User: What is the target?

Model: It is a VapC family toxin from a type II toxin-antitoxin system in Verrucomicrobiales, and the sequence may cover just one domain.

User: Here are the sequences. Where is the site?

Target: MKLLFDTQAFLWWCLVAPQMTPAALAALDEAEQVFLSPVTLWEIGLKGSGRGFDFDLPKDWETVLPAHAERYQISWLAISPRHCRLIQDLPFHHRDPFDRMLIAQALEGGLSVIGSDEQFEKYGVERIW

Starting minibinder: RKRGISKDYKKRKELAEEFLKELKEILSSKDSKEEKKKKIKELKSKYREELYPYLSALEFEEQ

Predicted complex (target, then binder):
Amino acid sequence: MKLLFDTQAFLWWCLVAPQMTPAALAALDEAEQVFLSPVTLWEIGLKGSGRGFDFDLPKDWETVLPAHAERYQISWLAISPRHCRLIQDLPFHHRDPFDRMLIAQALEGGLSVIGSDEQFEKYGVERIW
Amino acid sequence: RKRGISKDYKKRKELAEEFLKELKEILSSKDSKEEKKKKIKELKSKYREELYPYLSALEFEEQ
């Protein structure tokens, strides 16, 4: 089982938020590989310049968050031309471009998504929460 | 081989709860604002290694 973090779940996990579920934690422990997309950092940067999140980001989050992921052997999942092409072919269930890239990466790699957003399932992506 | 995420998360959650309890005690004390800031800085230092992402976010929030 190979997993991909969605952005919110990654932040909740890093910040010890009460929203993390036992099922998500168990899956992260048992997974063969756990991935983090650069698109998550892009989303964090963009939302941090606007209204932000429910909570403040770490001061040097661009260093802190990747280092935390690396500590737990979470690997980067690079964005490829194939991922970009797959976005074009996705059904239009929602408009969030960051989620659409995560969906493309998950479909291409056969990854399950760790995330609370049920809409991933509409694209045929297995979701664990 | 497992990453130990559930065990470490439980430990981090317990430490965060302890940190918040100590923080509330400092904030509710009759210490001056300067004394509270000093005690909060010392408290964050005590938990830094286990709670770094969490504490780093709190430092931003206090500014």

Model: The site is mostly helical. It includes the target's Trp13 through Val16, Leu25, Leu28 and Asp29, together with Val64, His68, Tyr72 and nearby loop and strand residues. All structures and binding outcomes here come from a prediction model, not from measurement. Each variant is compared with the parent, meaning the best design so far.

User: What does Arg1Lys do in the binder's opening loop?

Model: Predicted affinity is essentially unchanged, so the starting design remains the parent. That design has no reliable placement on the target. Lys1 keeps the positive charge and only grazes the target's Asp29 and Glu30.

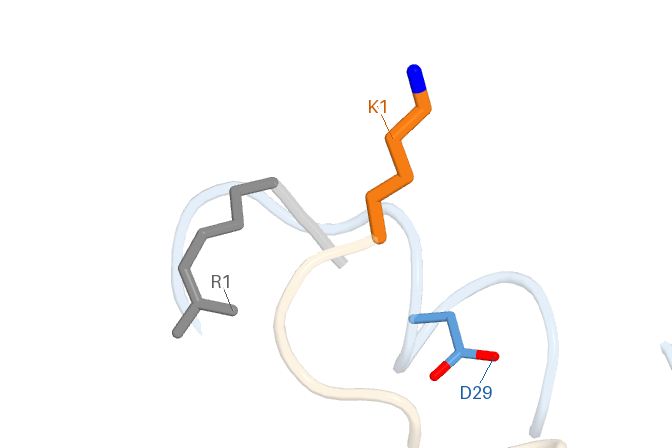
Arg1Lys near target Asp29, with the old binder overlaid on the new pose, the old side chain gray, the new one orange and the target blue. Dashes in these pictures mark polar contacts in a single prediction; a bond that most other predictions lack is treated as absent in the text.

User: And Tyr9Val, in the first helix?

Model: This is expected to hurt and is dropped. A large aromatic side chain becomes a small branched one, but neither design docks convincingly, so contacts cannot explain the decline.

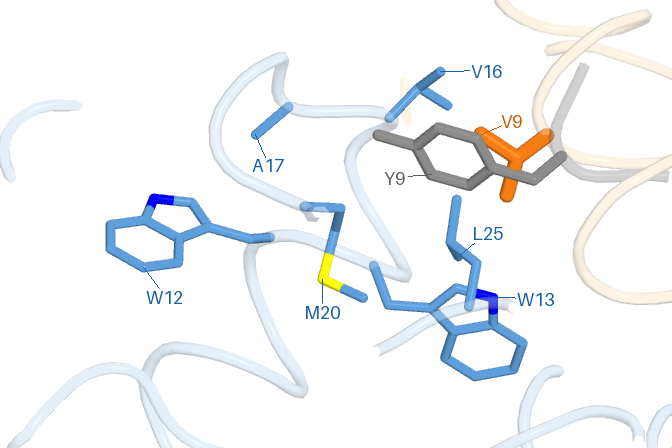
Tyr9Val with target Trp13, Val16, Ala17, Met20 and Leu25.

User: What about Arg12Gln in the same helix?

Model: Predicted affinity increases, and this variant becomes the parent. The binder now has a defined pose, with Gln12 resting against the target's Val16 and hydrogen bonding to its Tyr72. A shorter, neutral side chain may suit this largely hydrophobic patch better than arginine while still offering a polar partner.

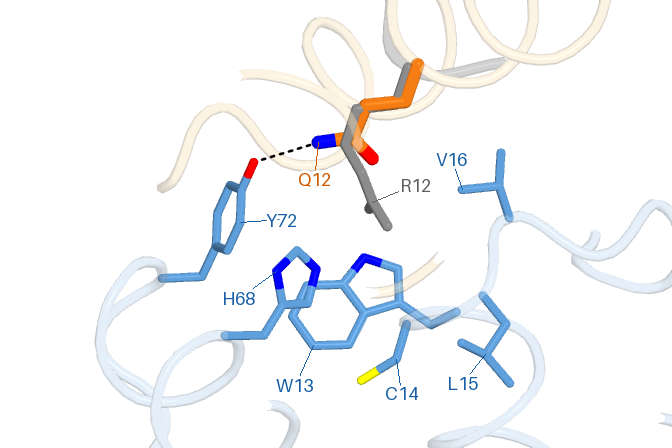
Arg12Gln with target Trp13, Val16, His68 and Tyr72.

User: How do Tyr52Ile and Pro53Ile fare together in the second helix?

Model: They leave predicted affinity about level and are not kept. Ile52 gives up tyrosine's contact with target Val64. Ile53 retains proline's contacts with Val64 and His68 and also reaches Cys14, Leu15, Pro58 and Leu65. However, the binder's Gln12 loses its bond to Tyr72, and its Ala57 leaves target Leu57 and Pro58. The gains and losses may cancel.

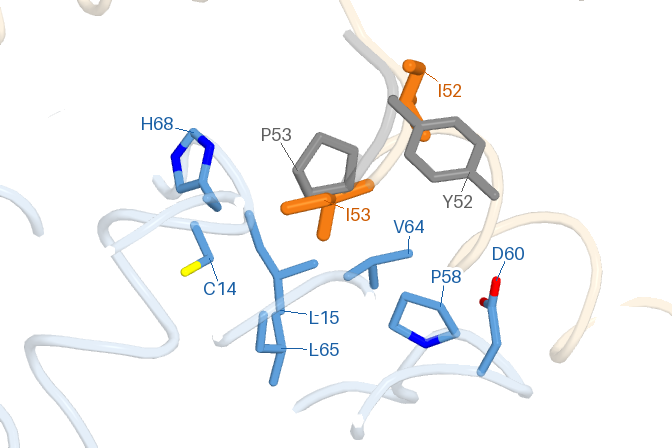
Tyr52Ile and Pro53Ile with target Cys14, Leu15, Pro58, Val64, Leu65 and His68.

User: What happens with Asp8Thr in the first helix?

Model: It is expected to reduce affinity, so Asp8 stays. The aspartate lies against target Tyr72 and hydrogen bonds to it, whereas the threonine variant has no dependable pose. A carboxylate is a good acceptor for a tyrosine hydroxyl, and threonine may not reproduce that geometry.

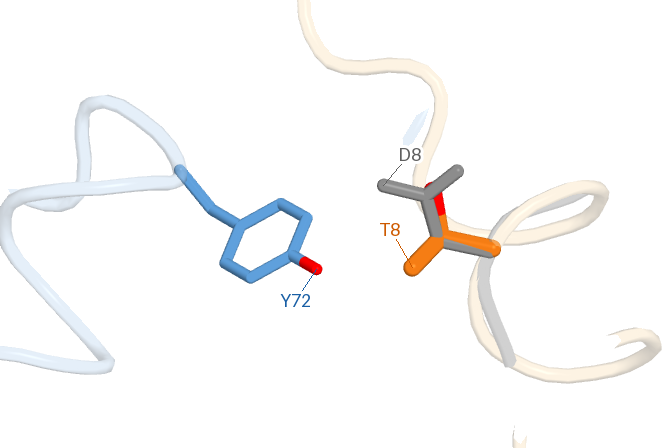
Asp8Thr beside target Tyr72.

User: And Tyr9Gln combined with Ala57Ile?

Model: Predicted affinity decreases, and the parent stands. Its Tyr9 nestles among the target's Trp13, Val16, Met20 and Leu25 and hydrogen bonds to the Ala17 backbone. Its Ala57, in the second helix, touches target Leu57 and Pro58. With both replaced, the pose becomes uncertain. Losing the ring is a plausible cause, but the bulkier Ile57 could also contribute.

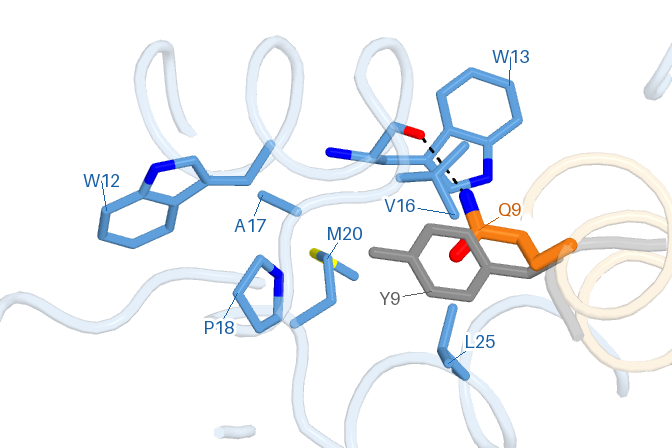
Tyr9Gln with target Trp13, Val16, Ala17, Met20 and Leu25.

User: What about Tyr54Phe with Ser56Ala, both in the second helix?

Model: No real change in affinity is predicted, and neither is retained. Either ring at position 54 just brushes the target's Cys14, Leu15 and Val16, and Ala56 meets target Pro58 as serine does. Both hydroxyls appear dispensable.

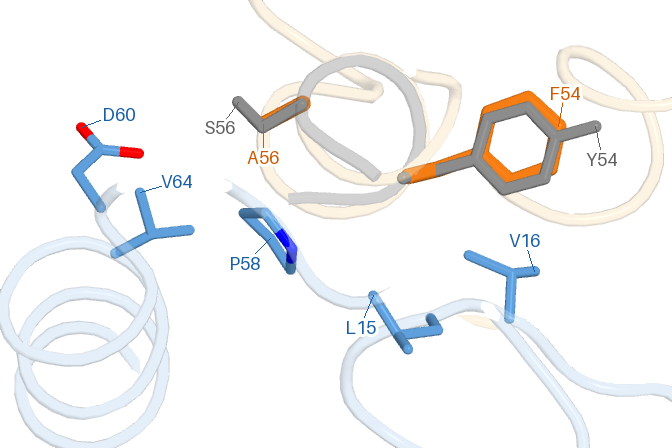
Tyr54Phe and Ser56Ala with target Leu15, Val16, Pro58 and Val64.

User: How does Arg1Ser compare?

Model: It is expected to help and is carried forward. Arg1 has no lasting contact with the target, while Ser1 sits against its Asp29. A small polar residue may settle beside that carboxylate more easily than a long, flexible one, even without a complementary charge.

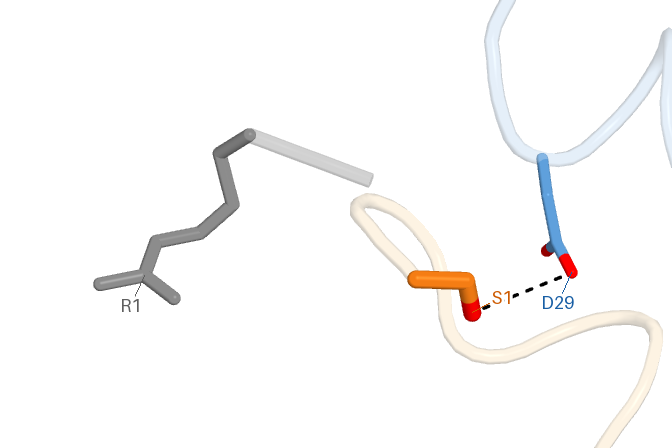
Arg1Ser near target Asp29, with the old binder overlaid on the new pose.

User: What does Ala16Lys do in the first helix?

Model: It is expected to enhance affinity, giving a new parent. Alanine makes no consistent contact, but Lys16 lies along target Val16 and hydrogen bonds to the backbone of Leu15 and Val16. Lysine probably fits because its hydrocarbon stem can cover the valine while its amine reaches backbone carbonyls. The binder's Lys13 also gains contact with Val16, as its Tyr54 loses it.

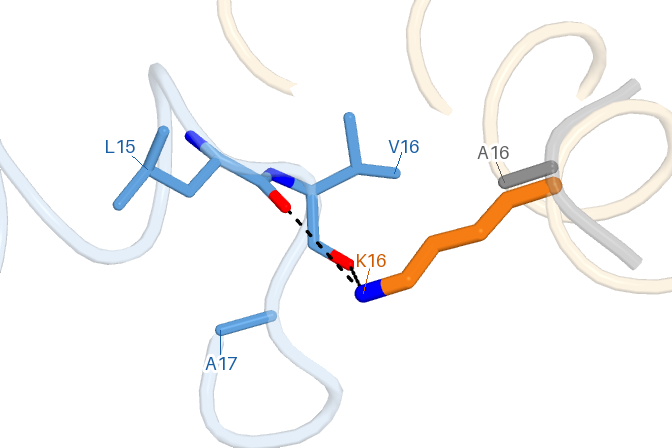
Ala16Lys with target Leu15, Val16 and Ala17.

User: And Tyr9Phe?

Model: Predicted affinity decreases sharply, so Tyr9 stays. Without the hydroxyl, the bond to the target's Ala17 backbone disappears and the binder shifts. Phe9 still touches Trp13 but trades Val16, Met20 and Leu25 for Leu28, Asp29, Val34, Tyr72 and Ile74. Some new hydrogen bonds form, but the binder's Arg3 loses its bonds to the backbone of Leu28, Ala31 and Glu32, and its Asp8 comes close to the similarly charged Asp29. The hydroxyl seems to hold the ring, and with it the helix, in place.

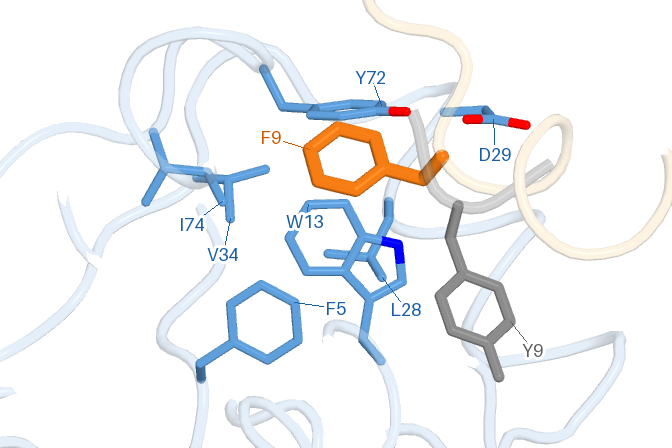
Tyr9Phe with target Trp13, Leu28, Asp29, Val34, Tyr72 and Ile74, with the old binder overlaid on the new pose.

User: What about Leu55Val in the second helix?

Model: It makes little difference to predicted affinity and is set aside. Neither side chain engages the target in a sustained way.

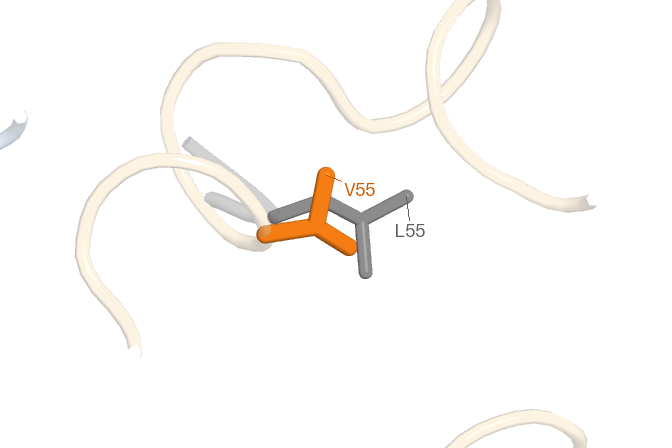
Leu55Val, with no target residue near enough to draw.

User: How does Gly4Asn fare in the opening loop?

Model: Predicted affinity holds roughly steady, and the parent keeps Gly4. Glycine's backbone hydrogen bonds to target Asp29, while Asn4 only skims Asp29 and Tyr72. That particular bond does not appear essential.

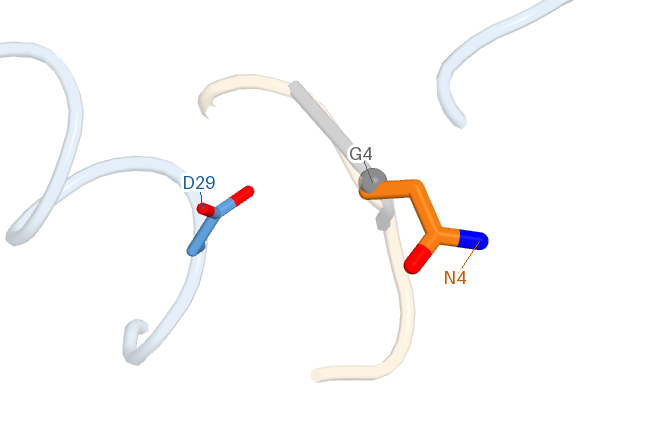
Gly4Asn beside target Asp29.

User: And Leu55Val together with Leu58Val, in the loop after the second helix?

Model: The pair is expected to help, and both substitutions enter the parent. Neither position has a stable target contact before or after, though the binder's Ser56 now reaches target Val64. Since Leu55Val alone is neutral, the gain presumably needs Leu58Val, by itself or in combination. The effect looks indirect, and the contacts do not fully explain it.

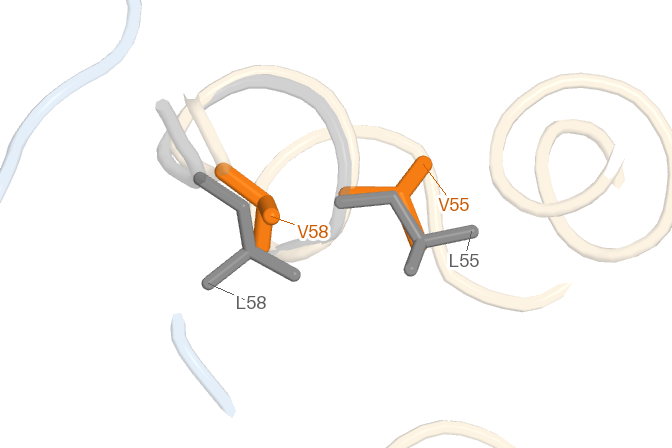
Leu55Val and Leu58Val, with no target residue near enough to draw.

User: What does Ile5Pro do at the start of the first helix?

Model: It is expected to hurt badly and is discarded. Ile5 fits against the target's Trp13, Leu28 and Tyr72, and its backbone hydrogen bonds to Asp29. Pro5 still touches Trp13 and Leu28 and gains a backbone bond to Trp13, but loses Tyr72 and Asp29. The binder's Ser1 also lets go of Asp29, and its Arg3 of the Leu28 backbone, despite new contacts from its Ser6 and Lys7. Proline has no backbone NH to donate, which likely upsets the network around Asp29.

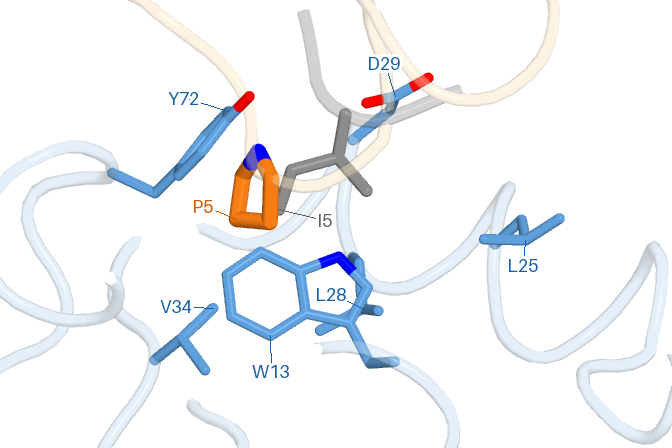
Ile5Pro with target Trp13, Leu25, Leu28, Asp29, Val34 and Tyr72.

User: What about Ser1Lys with Arg3Trp in the opening loop?

Model: Together they are expected to reduce affinity, and neither is adopted. Ser1 by now hydrogen bonds to target Asp29, whereas Lys1 finds no regular partner. Arg3 lies against Val34 and Tyr72 and bonds to the backbone of Leu28, Ala31, Glu32 and Tyr72. Trp3 touches Tyr72 and bonds to Gln73, but an indole cannot match arginine's spread of donors. The binder's Gly4 loses its bond to Asp29 too. Either substitution could account for the drop.

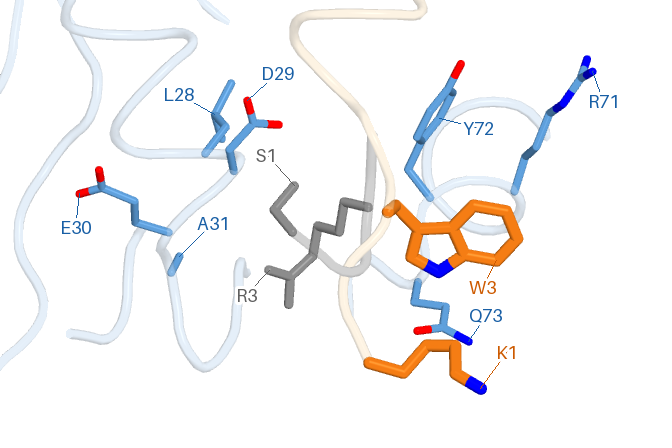
Ser1Lys and Arg3Trp with target Leu28, Asp29, Ala31, Tyr72 and Gln73.

User: And Ser1Leu with Lys16Tyr?

Model: Predicted affinity decreases substantially, so the parent is unchanged. Leu1 lacks serine's hydrogen bond and makes only glancing contact with target Asp29. Tyr16 scarcely meets target Val16, and lysine's bonds to the Leu15 and Val16 backbone are gone. The binder's Ser56 also parts from Val64. Both positions lose polar contacts, so the cost cannot be assigned to one.

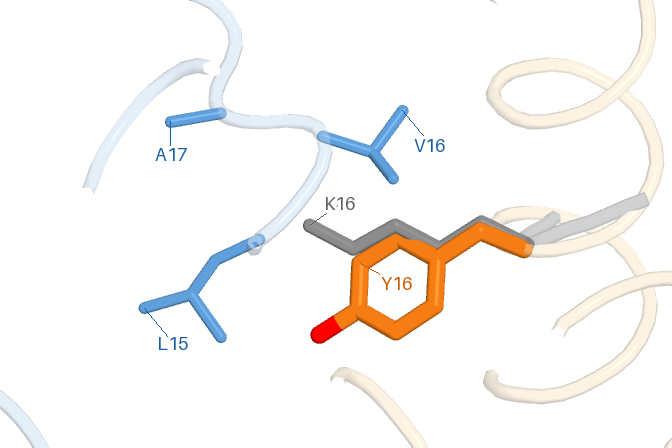
Ser1Leu and Lys16Tyr, shown at position 16 with target Leu15, Val16 and Ala17.

User: Which design is best overall?

Model: It carries Arg1Ser, Arg12Gln, Ala16Lys, Leu55Val and Leu58Val. Its predicted affinity is far higher than that of the starting design, and its interface is modelled with confidence.

Final binder: SKRGISKDYKKQKELKEEFLKELKEILSSKDSKEEKKKKIKELKSKYREELYPYVSAVEFEEQ

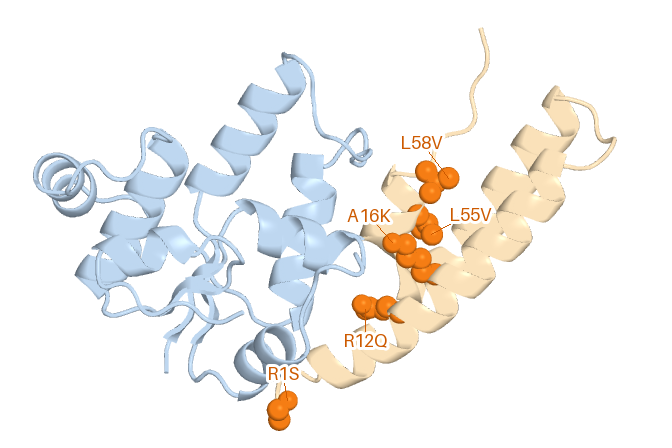
The final complex, with the target pale blue, the binder pale orange and the side chains that differ from the start as orange spheres.

User: What does this target want from a binder?

Model: The predictions favor an opening loop and first helix that pair hydrophobic contact with well-placed hydrogen bonds. On the binder, that means tyrosine at position 9, with its ring against target Trp13, Val16, Met20 and Leu25 and its hydroxyl at the Ala17 backbone. Position 5 suits a hydrophobic residue with a free backbone NH, such as isoleucine. Small, polar Ser1 joins Ser6 around target Asp29, and Arg3 supplies donors to the nearby target backbone. Asp8 and neutral Gln12 partner target Tyr72, while Lys16 reaches the backbone of Leu15 and Val16.

The second helix covers target Pro58, Val64 and His68 and appears more tolerant at positions 52 through 56, with valines favored as a pair at 55 and 58. The predictions argue against replacing Tyr9, even with phenylalanine, and against proline at 5, threonine at 8 and arginine at 12. They also disfavor trading the hydrogen-bonding side chains at 1, 3 and 16 for bulkier ones, although that evidence comes from paired substitutions.